Fitting a nanobody to a zinc ribbon protein

A surface that mixes nonpolar side chains with charged ones poses a double problem: a binder must shield the former from water without stranding the latter. The putative zinc ribbon domain-containing protein from Methanomicrobiaceae presented such a site, built from helices and loops.

The target sequence was: MNEQNEELFCQSCGIRIKSSDEQGTEKDGSKSPHYCSYCYMRGEFLQADITVNEMIELSAVKANKINVMPYDEAKKLNSVVIPGLKRWRE

The starting binder, a nanobody of 118 residues, was: QVQLVETGGGLVQAGGSLRLSCATSGFISLLSVMGWYRQAPGKERELVASISYVGITYYADSVKGRFTISRDNAKNTISLEMNSLKPDDTAVYYCNIFNMGLGIDQNWGQGTQVTVSS

The predicted pose of the binder on its target:
């Protein structure tokens, strides 16, 4: 089905979506073209009240916890990129 | 699948230089971070240097001023220039790609041995 699939990146948190199981879902159960299952299910964001700054910080905390990048550098990267994702653009 | 291939490891005398390269077959995006980790026997794997697609870099304090990470986005490669090598730099060096986000999305190379003799 998705053998020719290019990798998708969640337009809420930025995570790479590697398979249809990691895609979020719309209200009718169909796969979201934009969002991952960590962020979006059944037509709703799971962290519905979160601000863009809180998303920047959550992702940076996670990167630091798993020893990918220190918090300050991860926050700097997220601050450049996350506000441009579809969920957060005005 | 994303594959990462490291090259450039080897044996070198203290004070010498090596250049590691890592090529990836996967897609690299604005939220991708590629980097080098190392693990010496009996120690935990540690982040050495990383670089994002937009050019944000990080270096561990132990390698600042001696190591330089760079990328060639056209070839989907990163390099680690290692100068003024010390015996304490001896380790297996691993290339890694991580995609920022709320899930865990890391891919590792098999590693290349760097040995610095005194």
């Amino acid at each position: 089905m998705n053998e020719q699939n290019e990798e998708l990146f969640c337009q809420s948190c930025g995570i790479r979506i590697k398979s249809s199981d990691e895609q979020g879902t719309e209200k009718d159960g169909s796969k979201s073209p934009h969002y991952c299952s960590y962020c979006y299910m059944r037509g709703e964001f799971l962290q519905a009240d979160i601000t863009v700054n809180e998303m920047i910080e959550l992702s940076a905390v996670k990167a630091n916890k798993i020893n990918v990048m220190p918090y300050d550098e991860a926050k700097k990267l997220n601050s450049v990129v996350i506000p441009g994702l579809k969920r957060w653009r005005e | 699948q994303v594959q990462l291939v490291e090259t450039g490891g080897g044996l070198v005398q203290a004070g010498g230089s090596l250049r590691l390269s890592c090529a990836t077959s996967g897609f690299i995006s604005l939220l991708s971070v590629m980097g080098w980790y190392r693990q010496a026997p009996g120690k935990e794997r540690e982040l050495v240097a990383s670089i994002s697609y937009v050019g944000i870099t990080y270096y561990a304090d132990s390698v600042k001023g001696r190591f330089t990470i760079s990328r060639d986005n056209a070839k989907n490669t990163i390099s680690l220039e290692m100068n003024s090598l010390k015996p304490d730099d001896t380790a297996v060096y691993y290339c890694n790609i991580f995609n920022m986000g709320l899930g865990i999305d890391q891919n590792w190379g098999q590693g290349t041995q760097v040995t610095v003799s005194s």

All structures and effects on binding described here were computed, not measured. Residues are numbered sequentially along each chain, not by an antibody scheme, and CDR1, CDR2 and CDR3 are the binder's recognition loops. Each trial was made from, and compared with, the best design so far, called the working design.

Trial 1 changed S to D at position 52 in CDR2, where the serine lay against target L77. The modeled complex suggested that this loosened binding. No reliable arrangement of the two proteins emerged, but a charge beside leucine would probably have been costly to bury.

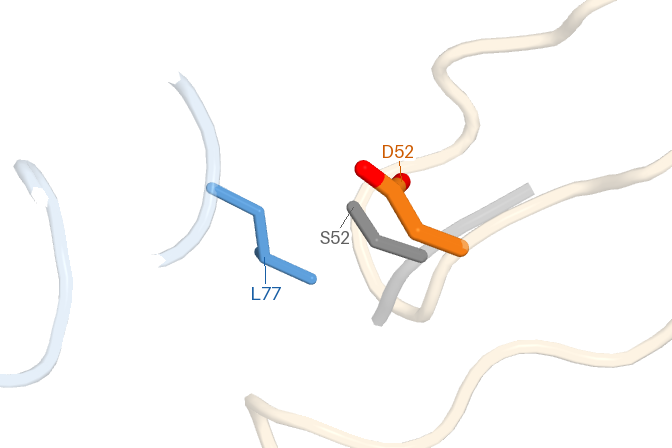
S to D at position 52 is shown near target L77, with the old side chain gray, the new one orange and target residues blue. Throughout, dashed lines are the polar contacts of just the one model drawn; the text follows the consensus of the predictions, so the two can differ.

Trial 2 changed D to T at position 105 in CDR3. The aspartate had rested against target R16 and formed a salt bridge with it. The change greatly decreased predicted affinity. The variant could not be placed with confidence, plausibly because neutral threonine could not replace the charge pair.

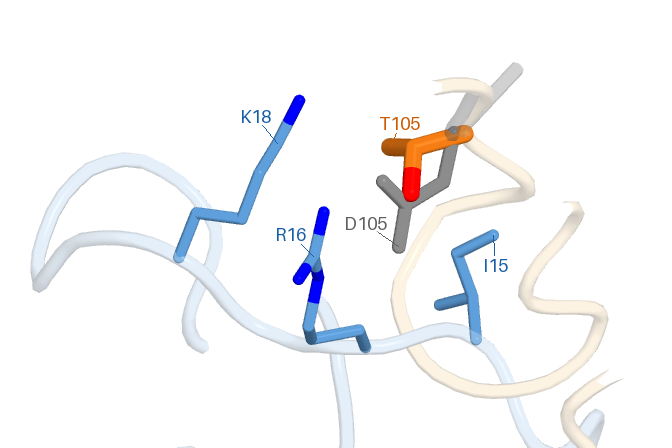
D to T at position 105 is shown with target I15, R16 and K18, the variant laid onto the earlier design's pose.

Trial 3 changed I to V at position 56, a CDR2 residue touching target K76 and L77. In silico, affinity declined relative to the working design. The new contacts were uncertain, but valine is one carbon smaller and may have fitted this helix surface less closely.

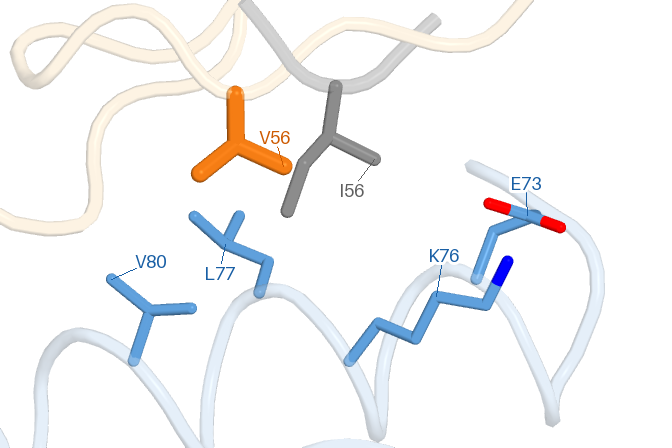
I to V at position 56 is shown with target E73, K76, L77 and V80.

Trial 4 combined F to I at position 27 in CDR1 with I to E at position 104 in CDR3. The phenylalanine had lain against target E7 and F9, while the isoleucine grazed target K18 and K62. The pair was a predicted loss for binding. No dependable pose resulted, and the removal of a ring could not be separated from the addition of a charge.

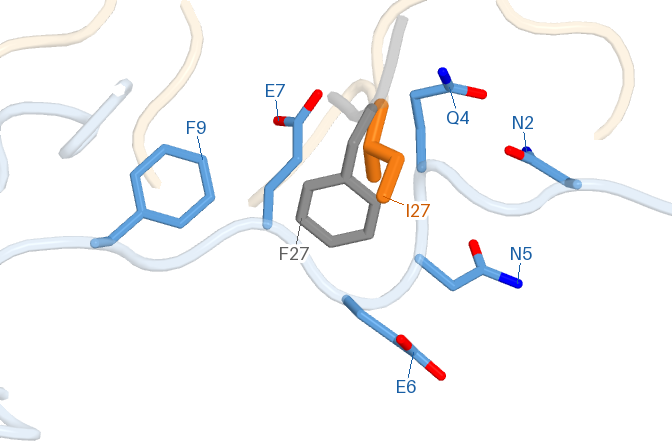
F to I at position 27 is shown with target residues including E7 and F9.

Trial 5 changed N to E at position 99 in CDR3, where the asparagine contacted target F9. This made predicted binding weaker. The geometry was unresolved, though a longer, charged side chain may have been a poor neighbor for the aromatic ring.

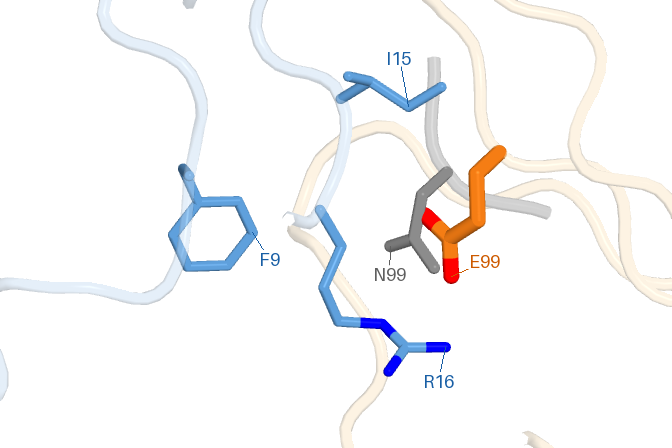
N to E at position 99 is shown with target F9, I15 and R16.

Trial 6 changed L to Y at position 102 and Q to Y at position 106, both in CDR3. The leucine had nestled against target C13 and M55, its backbone hydrogen bonded to target K62, while the glutamine only brushed target V68. With these changes, computed affinity fell steeply. The binder had no convincing placement. Crowding at position 102 was one possible cause, but either tyrosine could have contributed.

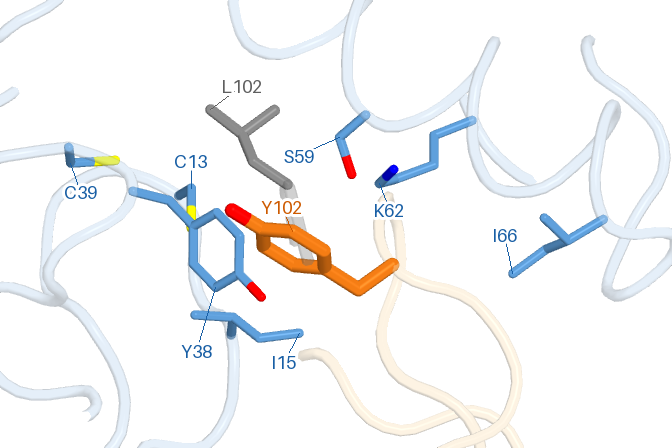
L to Y at position 102 is shown with target residues including C13, S59 and K62, the variant laid onto the earlier design's pose.

Trial 7 changed D to G at position 105, the salt bridge partner of target R16. Modeling suggested that this loosened binding. The pose was again uncertain. Glycine and threonine both removed the charge, and the smaller penalty for glycine hinted that threonine's branched shape carried a further cost.

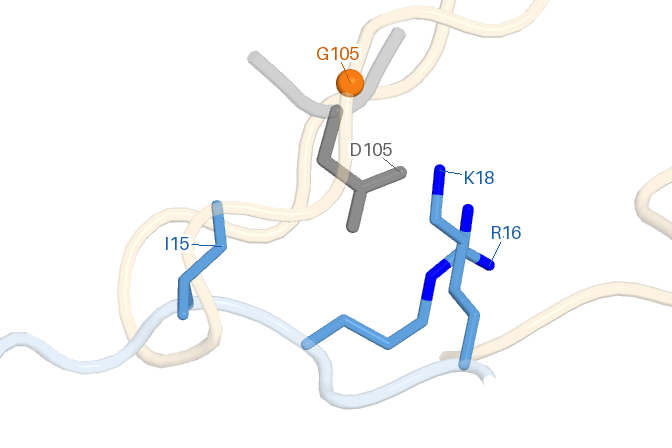
D to G at position 105 is shown with target I15, R16 and K18, the variant laid onto the earlier design's pose.

Trial 8 changed D to Y at position 105, again beside target R16. The change sharply decreased expected affinity and left no trustworthy complex. Small, branched and aromatic replacements had now all fared worse, suggesting that the negative charge mattered.

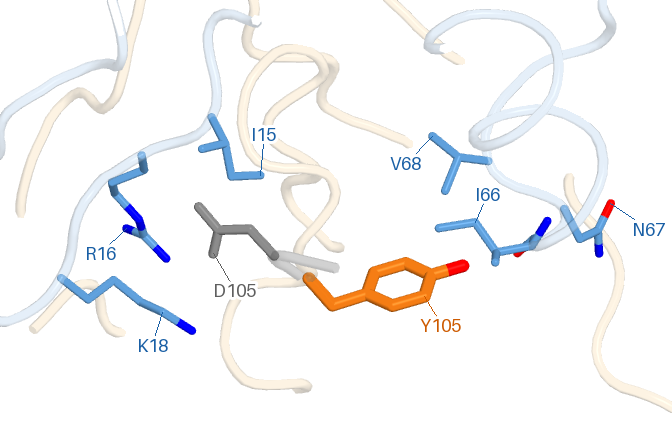
D to Y at position 105 is shown with target residues including R16, K18 and I66, the variant laid onto the earlier design's pose.

Trial 9, still built on the starting sequence, changed F to Y at position 27 and V to I at position 54 in CDR2. The phenylalanine had touched target E7 and F9, and the valine scarcely reached target L77. In silico, affinity improved, and both changes entered the working design. Binder I54 now lay against target L77 and V80, whereas binder Y27 only skimmed target R16, and binder Y58 lost contact with target E73. Fuller coverage of the nonpolar helix face was a likely explanation, although neither change was tested alone.

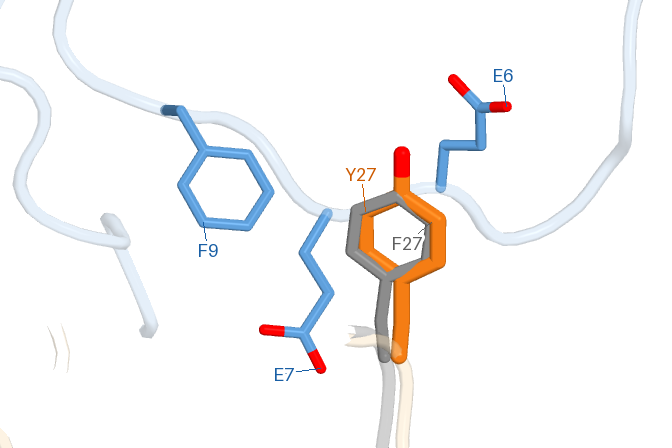
F to Y at position 27 is shown with target E6, E7 and F9.

Trial 10 changed Y to F at position 27 and L to F at position 102. The tyrosine had grazed target R16, while the leucine contacted target C13, M55 and L58 and made its backbone hydrogen bond to target K62. The combination was a large predicted loss for binding. No clear pose emerged. Since position 27 merely regained its original residue, a poorly fitting ring at position 102 was the likelier, though unproven, cause.

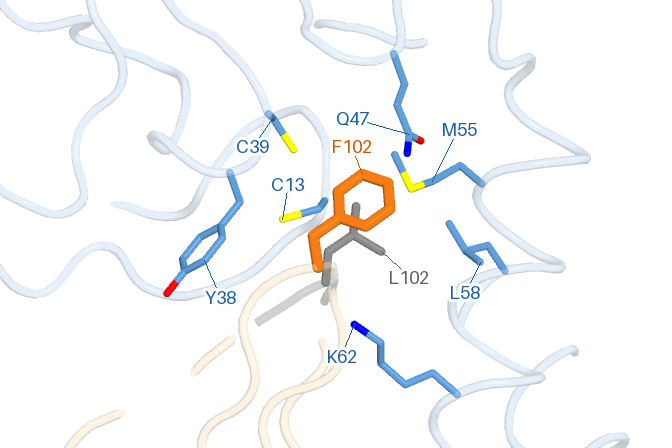
L to F at position 102 is shown with target residues including C13, M55, L58 and K62.

Trial 11 changed M to V at position 100 in CDR3. The methionine had touched target A63, A74 and L77 and shared a backbone hydrogen bond with target I15. The change made modeled binding weaker. The hydrogen bond survived, but those side chain contacts vanished, as did the ones from binder L31 to target L77 and from binder I56 to target K76. Valine apparently lacked the necessary reach.

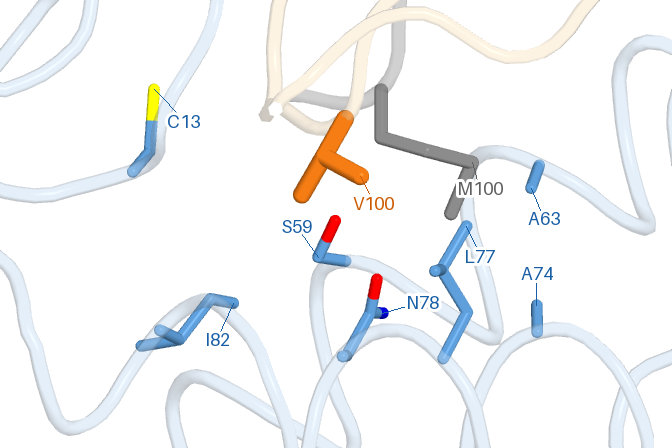
M to V at position 100 is shown with target residues including A63, A74 and L77.

Trial 12 changed Y to F at position 27 and L to F at position 31, both in CDR1. The tyrosine had lightly touched target R16, and the leucine had rested on target G14, L77 and V81. With these changes, predicted affinity climbed, and both were kept. Binder F27 again met target F9, while binder F31 contacted target G14, V81 and L85. Binder Y58 regained target E73, though binder L30 lost target V81. The larger ring at position 31 may have covered the nonpolar patch better, but the restored F27 could also have helped.

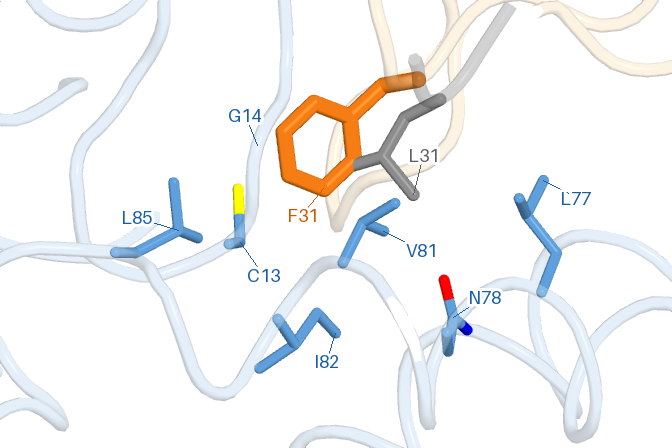
L to F at position 31 is shown with target residues including G14, V81, I82 and L85.

Trial 13 changed L to T at position 102. The leucine by then touched target C13, M55, L58 and S59 and retained its backbone bond to target K62. The model suggested much looser binding and gave no reliable placement. Threonine was probably too small and polar for this site. Together with the aromatic variants, this pointed to a need for both leucine's shape and its nonpolar character.

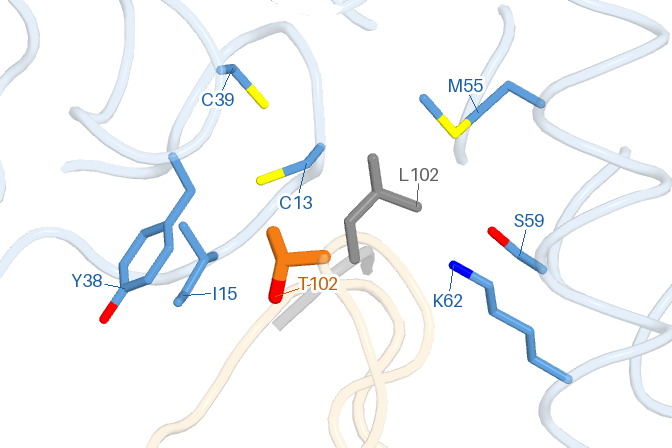
L to T at position 102 is shown with target residues including C13, M55, S59 and K62.

Trial 14 changed F to R at position 27 and G to L at position 103 in CDR3. The phenylalanine had contacted target F9, and the glycine lay just within reach of target I15, Y38 and K62. The pair greatly decreased computed affinity and left the pose in doubt. Arginine might have been repelled by target R16, or leucine might have crowded the loop, and the trial could not distinguish these effects.

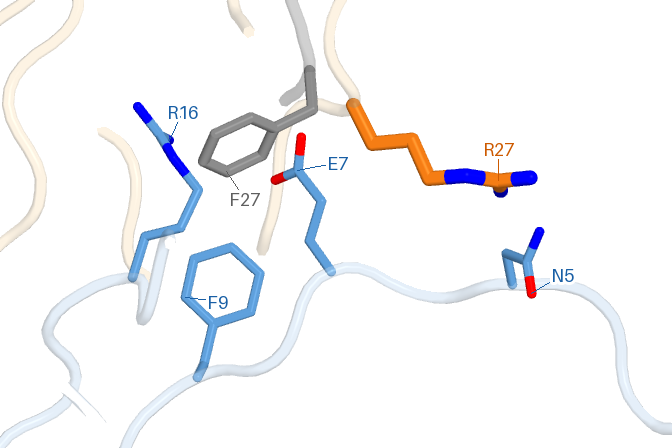
F to R at position 27 is shown with target N5, E7, F9 and R16.

Trial 15 changed S to G at position 50 in CDR2, where the serine made only glancing contact with target M69. In silico, affinity improved over the working design, and the change was carried forward. Glycine itself had no persistent target contact, but binder F31 now reached target I82, and binder Y58 met target M69 and hydrogen bonded to the backbone of target V68. Removing a side chain may have let the surrounding surface settle closer.

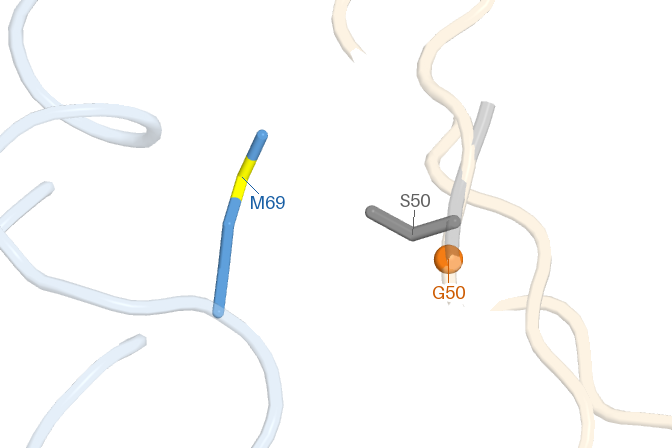
S to G at position 50 is shown with target M69.

Trial 16 changed M to L at position 100, where the methionine then touched target A63 and L77. This was a predicted loss for binding. Leucine kept target L77 but exchanged target A63 for M69. Both branched replacements had lost that alanine contact, suggesting that methionine's long, flexible chain was needed to reach it.

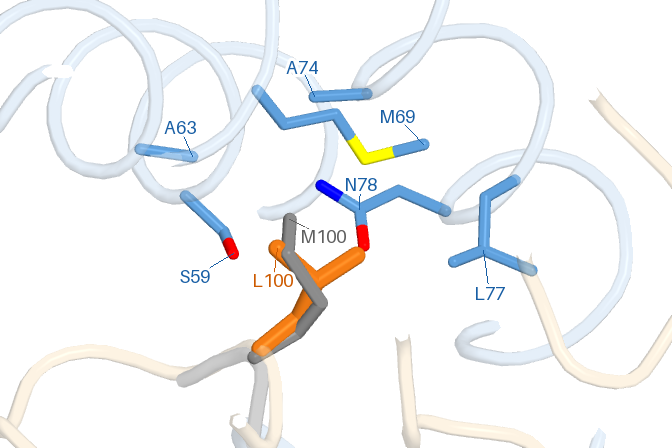
M to L at position 100 is shown with target residues including A63, M69 and L77.

Trial 17 changed F to Y at position 98 in CDR3, whose ring lay against target I66 and V68. This made predicted binding stronger, and the tyrosine joined the working design. The ring kept the same partners, while binder Y58 gained packing against target V68. The added hydroxyl had no evident partner, so the contacts explained the gain only in part.

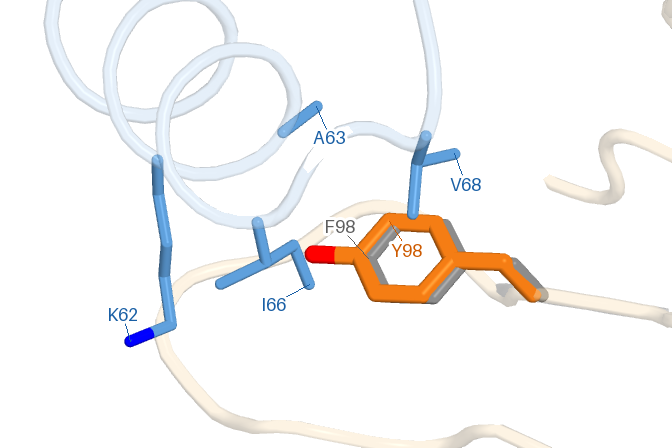
F to Y at position 98 is shown with target K62, A63, I66 and V68.

Trial 18 changed I to M at position 56, where the isoleucine contacted target E73, K76 and L77. With this change, modeled affinity slipped. Methionine touched the same residues, but binder M100 lost target L77. As valine had also fared worse, isoleucine's particular size and shape seemed to count for more than nonpolar character alone.

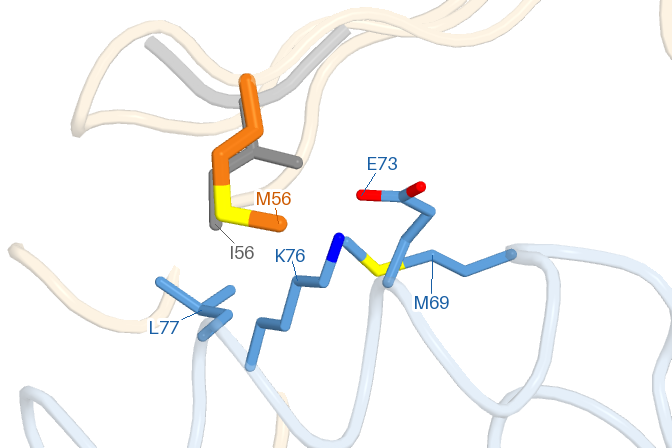
I to M at position 56 is shown with target M69, E73, K76 and L77.

Trial 19 changed Y to N at position 58 in CDR2 and D to V at position 105. The tyrosine had lain along target V68, M69, P70 and E73, hydrogen bonding to the V68 backbone. The aspartate had touched target I15 and formed salt bridges with target R16 and K18. The modeled complex suggested far looser binding. The binder adopted a different pose, in which its N58 touched target K76 and hydrogen bonded to target S79, while its V105 had no lasting contact. Losing both anchors probably undid the earlier arrangement, though their shares could not be separated.

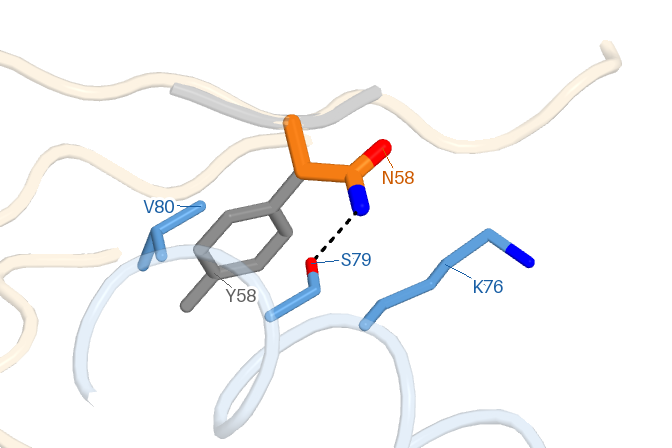
Y to N at position 58 is shown with target K76, S79 and V80, the old binder laid onto the new pose.

The best design overall came from trial 17. It carried L to F at position 31, S to G at position 50, V to I at position 54 and F to Y at position 98, with position 27 back at its original phenylalanine. Its interface was modeled with confidence, and its predicted binding was far better than that of the starting design.

Its sequence was: QVQLVETGGGLVQAGGSLRLSCATSGFISLFSVMGWYRQAPGKERELVAGISYIGITYYADSVKGRFTISRDNAKNTISLEMNSLKPDDTAVYYCNIYNMGLGIDQNWGQGTQVTVSS

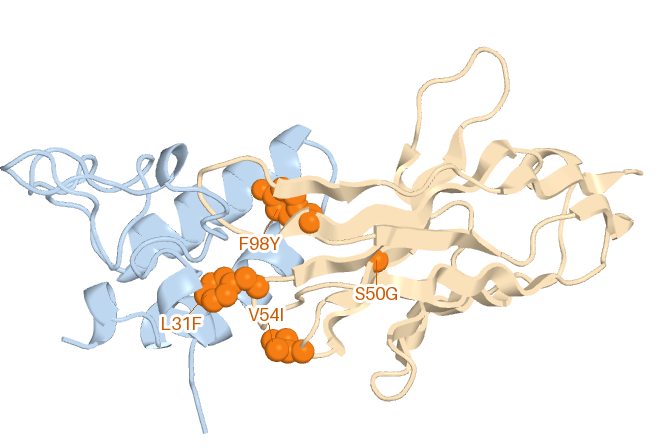
The whole final complex is shown with the target pale blue, the binder pale orange and the side chains that differ from the start as orange spheres.

The predictions favored a closely fitted nonpolar surface supported by polar anchors. In the binder's CDR3, they favored tyrosine at position 98 against target I66 and V68, flexible methionine at 100 against target A63 and L77, leucine at 102 among target C13, M55 and L58, and negatively charged aspartate at 105 beside target R16 and K18. The target surface from L77 to L85 was best covered in designs with phenylalanine at binder position 31 and isoleucines at 54 and 56, although the changes at 31 and 54 were never tested alone. Glycine at binder position 50 appeared to help tyrosine at 58 reach the backbone of target V68.

The predictions disfavored removing the binder's charge at position 105, adding acids at 52 or 99, putting branched side chains at 100, and shortening or lengthening the side chain at 56. At position 102 they disfavored a small polar residue and, on the less direct evidence of paired changes, an aromatic ring.